Tuning a minibinder against thioredoxin TrxC

The target, thioredoxin TrxC from Paracoccaceae: MAEGLKLTCLECGQVNRVPADRLGSGPICGVCGATLADGRVREVDLAMLEKAARTDALPLVVDFWAPWCGPCRMMAPQYSEAAKALKGAARLVKLNTEEHPEAGSRYGIRGIPMLAAYRGGREAARQAGAMPAAGIVDWVRRAV

The starting binder, a helical design of 70 residues: DLIERVREFMREAAEFYEEHGLDQEDLEPMLGHFRELLRELEEGMTPRLVARAENRLRIARGMMEQLASQ

The site centers on the target's W68, G70 and P71, in the WCGPC motif that thioredoxins use to exchange disulfides. It extends over the helical residues around T97 to G104 and the loop from I109 to P113. The binder meets it with its second and third helices.

All structures here are models, so every effect on binding is a prediction, not a measurement. Each variant is built on the incumbent, the best binder so far, and compared with it.

Q: M63, on the binder's third helix, rests against target W68, C69 and P71. What does M63A do?

A: Predicted affinity decreases, and the starting design remains the incumbent. Alanine reaches only W68. Binder Q66 gains a hydrogen bond to the target's P113 backbone, but a lone methyl group probably leaves too much of methionine's space empty while offering no polar contact of its own.

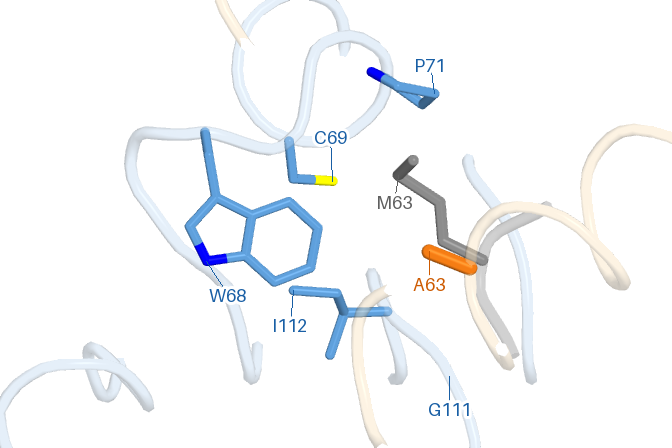
M63A beside target W68, C69 and P71, with the old side chain gray, the new one orange and target residues blue. Only one of the repeated predictions is pictured each time, with dashes for its possible hydrogen bonds; only those that persist from model to model count as bonds in the text.

Q: Binder R58 touches target G104 and hydrogen-bonds to the I109 backbone, while binder G62 grazes target R110 and G111. How does R58A/G62E fare?

A: Predicted affinity decreases sharply, and the pair is dropped. E62 forms a salt bridge with target R110, but A58 has no lasting contact. The exposed charge pair may be a poor trade for arginine's backbone bond, though this variant cannot separate the mutations.

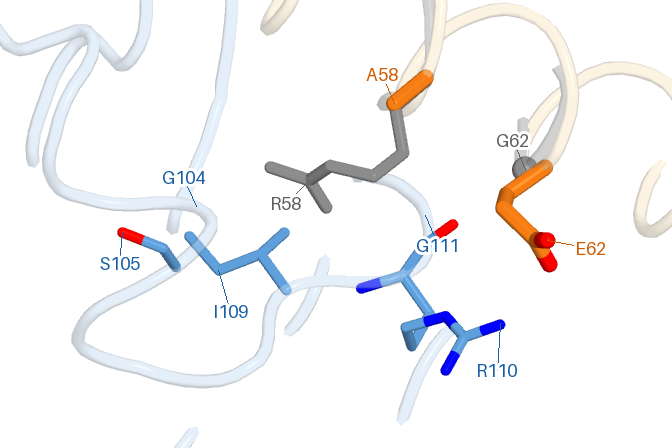
R58A/G62E near target G104, I109, R110 and G111.

Q: On the second helix, binder D26 lies against target G70 and forms a salt bridge with R73. What follows from D26L?

A: The incumbent stays, because predicted affinity decreases. Leucine keeps G70 and reaches target M74, but cannot pair with R73. The added nonpolar contact seems too little to repay that loss.

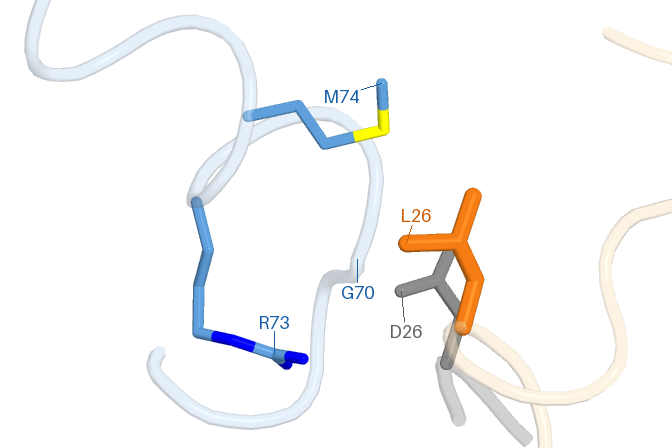
D26L with target G70, R73 and M74.

Q: Binder Q66 touches target G111 and hydrogen-bonds to the I112 backbone. What happens with Q66L?

A: Predicted affinity is about the same, so Q66 is kept. Leucine gives up the hydrogen bond and settles against target G111 and A128. Nonpolar contact apparently substitutes for the polar one here.

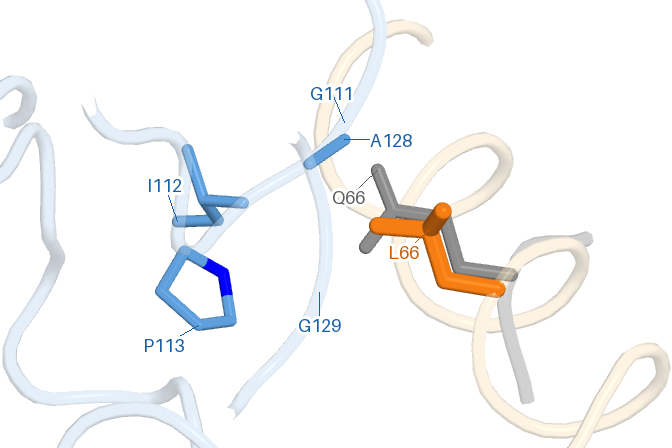
Q66L beside target G111, I112 and A128.

Q: Near the end of the third helix, binder L67 leans on target P71. What is the effect of L67G?

A: This variant decreases predicted affinity and is set aside. Glycine loses touch with the target, and the binder shifts: its R48, A51 and R52 gain contacts around target E98 to P101, while its M63 leaves target C69 and its Q66 leaves G111. Leucine probably holds this end down, and glycine may also weaken the helix.

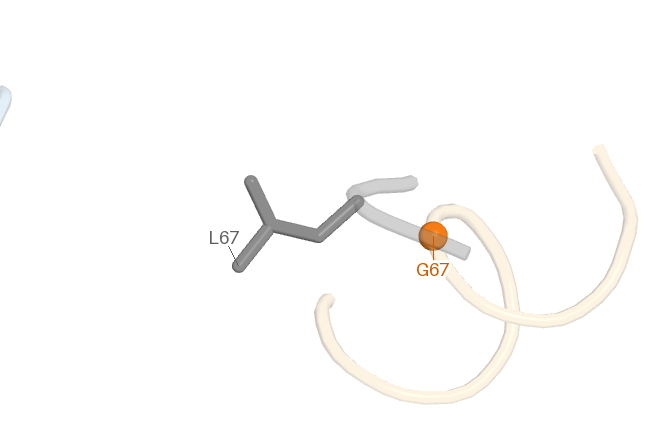
L67G with the old binder laid onto the new pose, where no target residue is close enough to be drawn.

Q: Binder M30 and R56 both touch target W68, and R56 also makes a salt bridge with target E98. What does M30Q/R56Y bring?

A: It brings a large decrease in predicted affinity, and neither mutation is kept. Both new residues still touch W68, and tyrosine hydrogen-bonds to E98. Binder R52 picks up the salt bridge, but binder I59 loses target T97, A60 loses W68 and M63 loses C69. A rigid ring may disturb the fit, or a polar Q30 may cover tryptophan poorly; the blame cannot be divided.

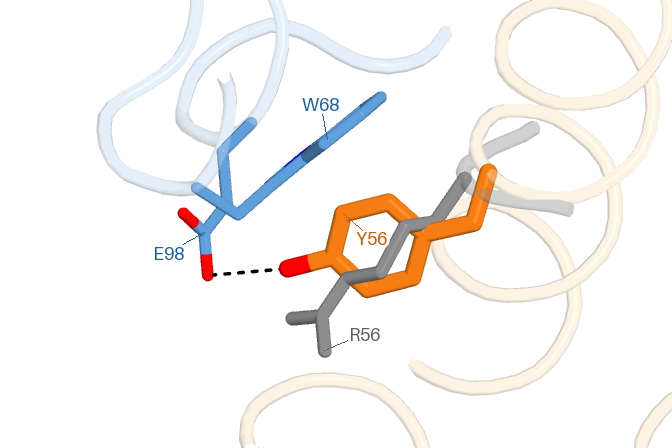
R56Y with target W68 and E98.

Q: Binder R52 brushes target E98 and P101, and binder M63 lies against W68, C69 and P71. How does R52M/M63Q compare?

A: Predicted affinity decreases, leaving the incumbent in place. M52 only skims target P101. Q63 trades methionine's contacts for a hydrogen bond to the target's I112 backbone and a backbone-to-backbone bond with R110. Binder N55 and R58 also bond to the target's G104 backbone. Lost cover of W68 may outweigh these additions, though R52M could contribute.

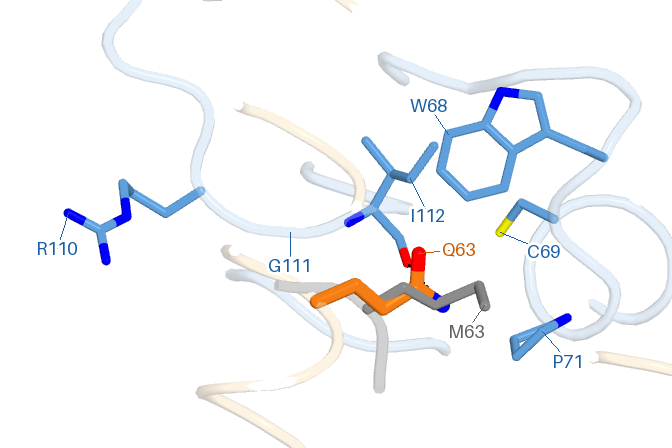
M63Q among target W68, P71, R110 and I112.

Q: Binder G62 sits just within reach of target R110 and G111. What does G62D do alone?

A: It leaves predicted affinity essentially unchanged and is not adopted. Aspartate rests against R110 without a salt bridge, and binder R52 moves against target E98. Since an acid is tolerated here, R58A becomes the likelier culprit in R58A/G62E, although aspartate is no exact stand-in for glutamate.

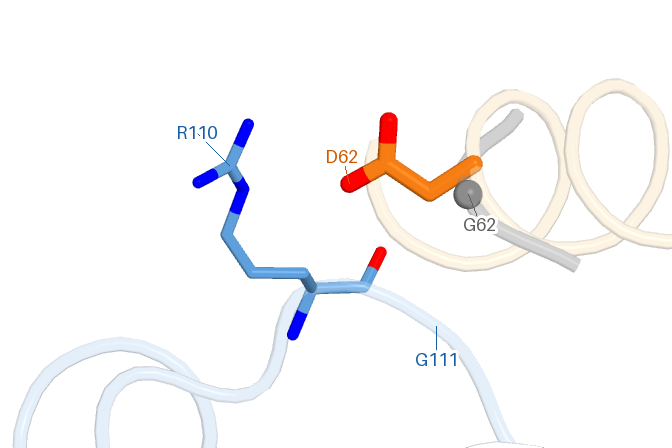
G62D next to target R110 and G111.

Q: Binder D1, at the chain's start, has no lasting target contact, while M63 touches target W68, C69 and P71. What comes of D1S/M63S?

A: Predicted affinity increases, and this variant becomes the incumbent. S1 stays away from the target. S63 touches W68 and hydrogen-bonds to the I112 backbone, a combination that neither alanine nor glutamine achieved. That makes M63S the more plausible cause, but neither mutation is tested alone.

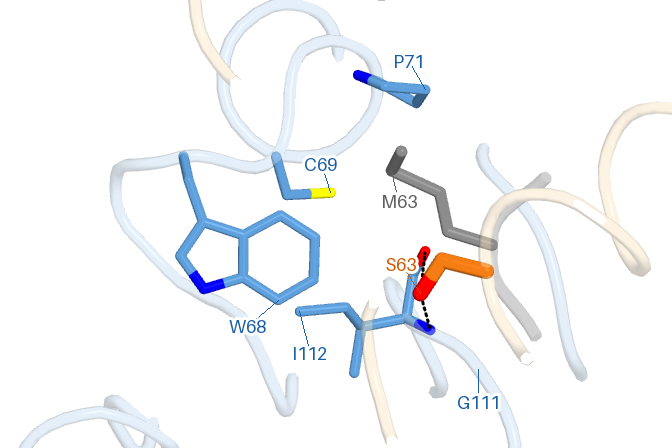
M63S with target W68, C69, P71 and I112.

Q: In this incumbent, N55 hydrogen-bonds to the target's T97 backbone and touches P101. What is the result of N55Q?

A: The mutation increases predicted affinity and joins D1S/M63S. Glutamine keeps both contacts and adds hydrogen bonds to the backbone of target H100, A103 and G104. Its extra methylene probably carries the amide far enough to reach them. Nearby, binder R48 engages target E99 and P101, and binder R52 meets E98.

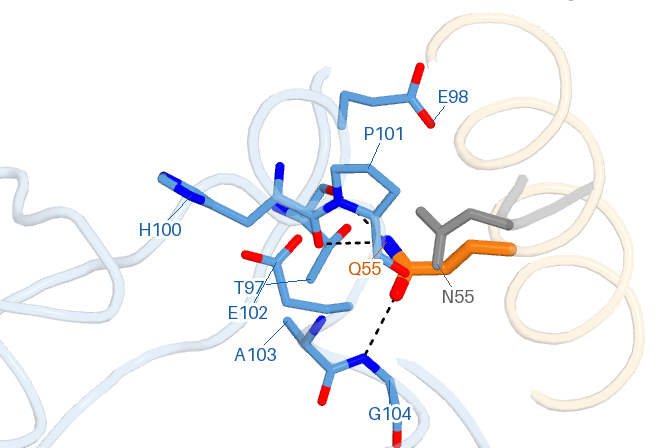
N55Q with target T97, H100, P101, A103 and G104.

Q: Binder D26 now touches only target G70, with no salt bridge to R73. What does D26Y do?

A: Predicted affinity increases, so the incumbent now carries D1S/D26Y/N55Q/M63S. Tyrosine spreads across target G70, P71 and M74, while binder R48 slips off P101. A broad ring likely suits this nonpolar patch. Leucine missed P71, and it was also replacing an aspartate that still had its salt bridge, so the comparison is imperfect.

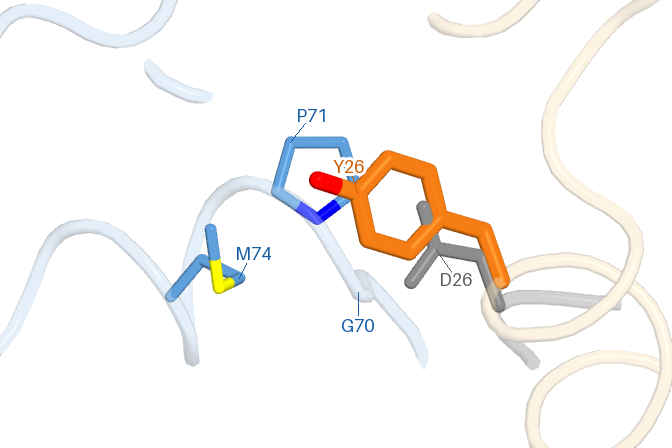
D26Y against target G70, P71 and M74.

Q: With binder Y26 covering target G70, P71 and M74, how does Y26Q fare?

A: Here predicted affinity decreases, and tyrosine stays. Glutamine retains only P71. A narrower, polar side chain covers less of the patch, supporting the idea that the ring's surface is what helps.

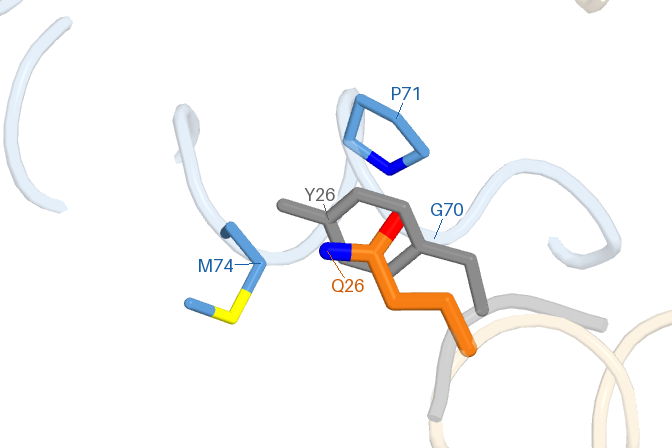
Y26Q near target G70, P71 and M74.

Q: Binder R52 rests against target E98. What changes with R52K?

A: Predicted affinity holds about level, and R52 is retained. Lysine keeps the charge but only brushes target E98 and P101. Arginine's closer contact here seems to add little.

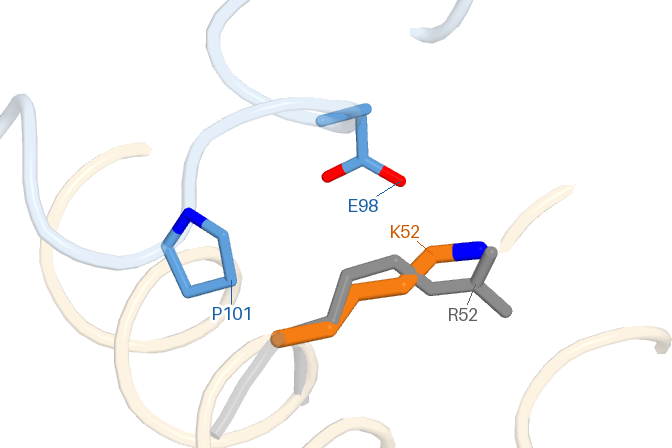
R52K with target E98 and P101.

Q: Binder R48 makes glancing contact with target E99. What does the charge reversal R48E do?

A: There is no clear change in predicted affinity, and the incumbent stands. Glutamate makes no lasting target contact. At the interface's rim, it can probably turn toward water and avoid the acidic E99.

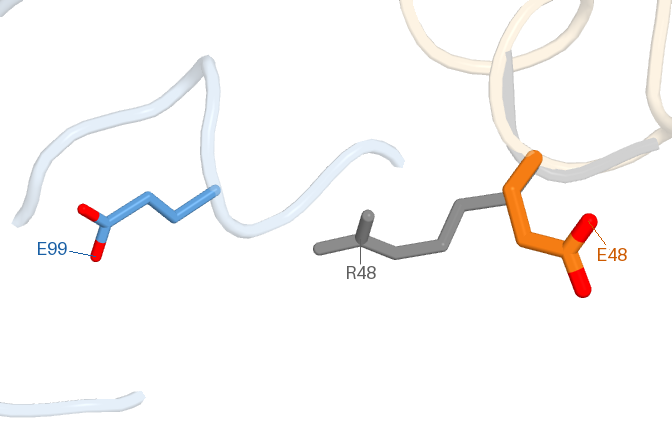
R48E near target E99.

Q: Binder I59 nestles among target W68, T97, I109, G111 and I112. What is the effect of I59W?

A: Predicted affinity decreases steeply, and I59 is kept. Tryptophan touches all the same residues plus target G104 and R110, yet binder Y26 moves off target G70 and P71 toward R73, and binder A51 leaves P101. The ring is probably too bulky for the pocket and displaces its neighbors. More contacts need not mean a better fit.

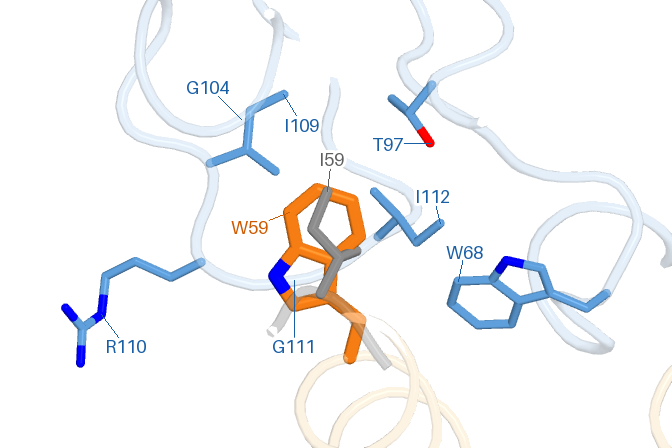
I59W among target W68, T97, G104, I109 and I112.

Q: Binder H33 touches target P67 and W68, and I59 fills the pocket beside W68. What happens with H33F/I59L?

A: Predicted affinity stays roughly where it was, so neither mutation is carried forward. Phenylalanine keeps histidine's contacts. Leucine holds target W68, T97 and I109 but loses G111 and I112. Both swaps roughly preserve size and may simply be tolerated, though opposing effects could cancel.

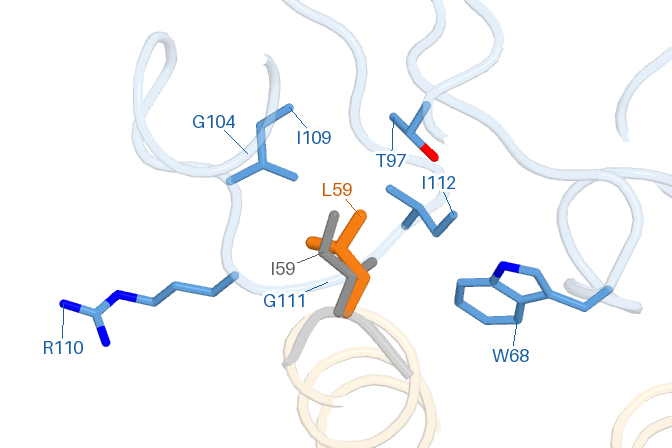
I59L among target W68, T97, I109, G111 and I112.

Q: Binder S63 touches target W68 and bonds to the I112 backbone, while binder E65 has no lasting target contact. How does S63V/E65R compare?

A: A large decrease in predicted affinity rules it out. Valine touches W68 and I112 but loses the hydrogen bond, and R65 grazes target R110. Binder Q66 lets go of target P113 and A128, and binder L67 leaves P71. Branched valine may pry this end of the helix away, or the arginines may repel each other.

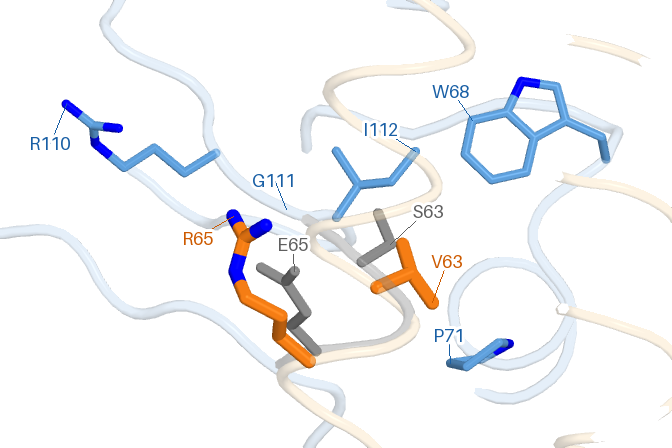
S63V/E65R near target W68, R110 and I112.

Q: Binder R52 lies against target E98, and I59 sits among W68, T97, I109, G111 and I112. What follows from R52F/I59Y?

A: Predicted affinity decreases markedly, and both mutations are discarded. F52 still touches E98. Y59 keeps W68 and T97 and bonds to the target's G104 backbone, but loses I109, G111 and I112. Binder Q55 also loses its bonds to target H100 and A103. As with I59W, a large ring seems to fit poorly, although R52F may share the cost.

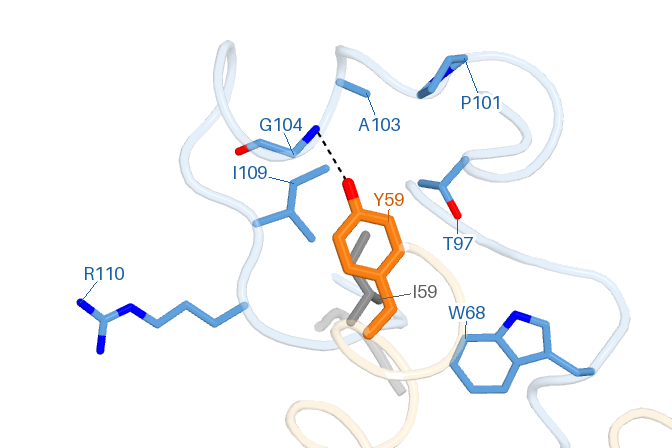
I59Y with target W68, T97, G104 and I109.

Q: Binder R56 lies against target W68 and forms a salt bridge with E98. What does R56K do?

A: The decrease in predicted affinity is large, and arginine stays. Lysine preserves the salt bridge but loses W68. Binder H33, A51 and R52 also lose target P67, P101 and E98, respectively. Charge alone appears insufficient: arginine's flat guanidinium group can probably lie against tryptophan while pairing with glutamate.

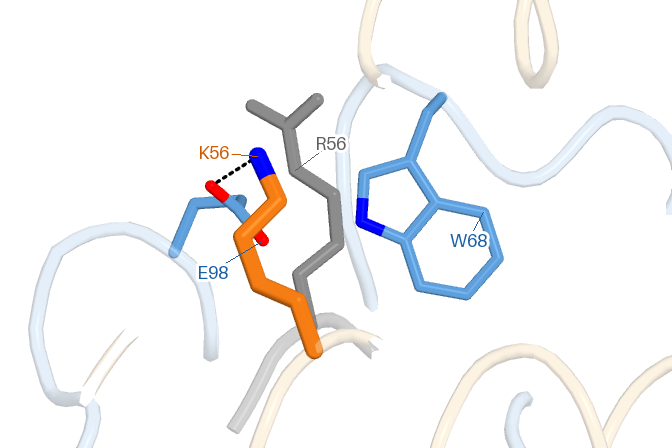
R56K with target W68 and E98.

The best design overall carries D1S/D26Y/N55Q/M63S. Its predicted affinity is far higher than the start's, and its interface is modeled with confidence.

Its sequence: SLIERVREFMREAAEFYEEHGLDQEYLEPMLGHFRELLRELEEGMTPRLVARAEQRLRIARGSMEQLASQ

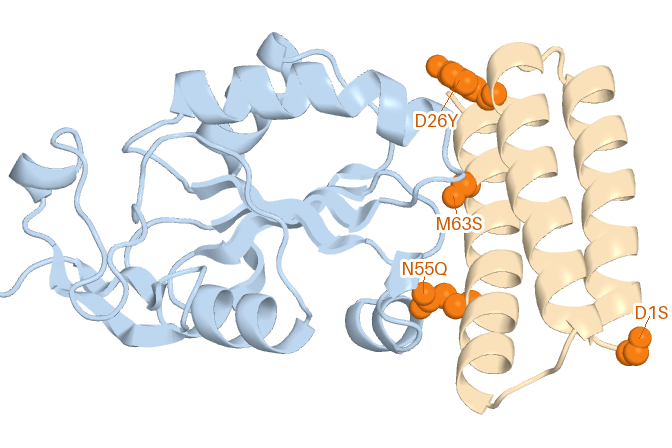
The final complex, with the target pale blue, the binder pale orange and the side chains that differ from the start as orange spheres.

For this target, the predictions favor a binder that surrounds W68, here with M30, H33, R56, I59, A60 and S63. Binder position 56 calls for arginine, which serves both target W68 and E98. Position 59 suits a medium aliphatic side chain, isoleucine or possibly leucine, against target T97 and the I109 to I112 loop.

The target's exposed backbone favors polar side chains of suitable length: glutamine at binder position 55 for the T97 to G104 stretch and, less certainly, serine at 63 for I112. The target's G70, P71 and M74 patch favors a broad ring such as tyrosine at binder position 26, with leucine at 67 also covering P71. Binder positions 48, 52, 62 and 66 tolerate the single substitutions tried there.

The predictions argue against large aromatics at binder position 59, lysine at 56, glycine at 67, alanine at 63 and glutamine at 26. Removing R58 or placing valine at 63 is also suspect, though each is seen only in a pair. Above all, avoid buying a new contact at the expense of the fit around it.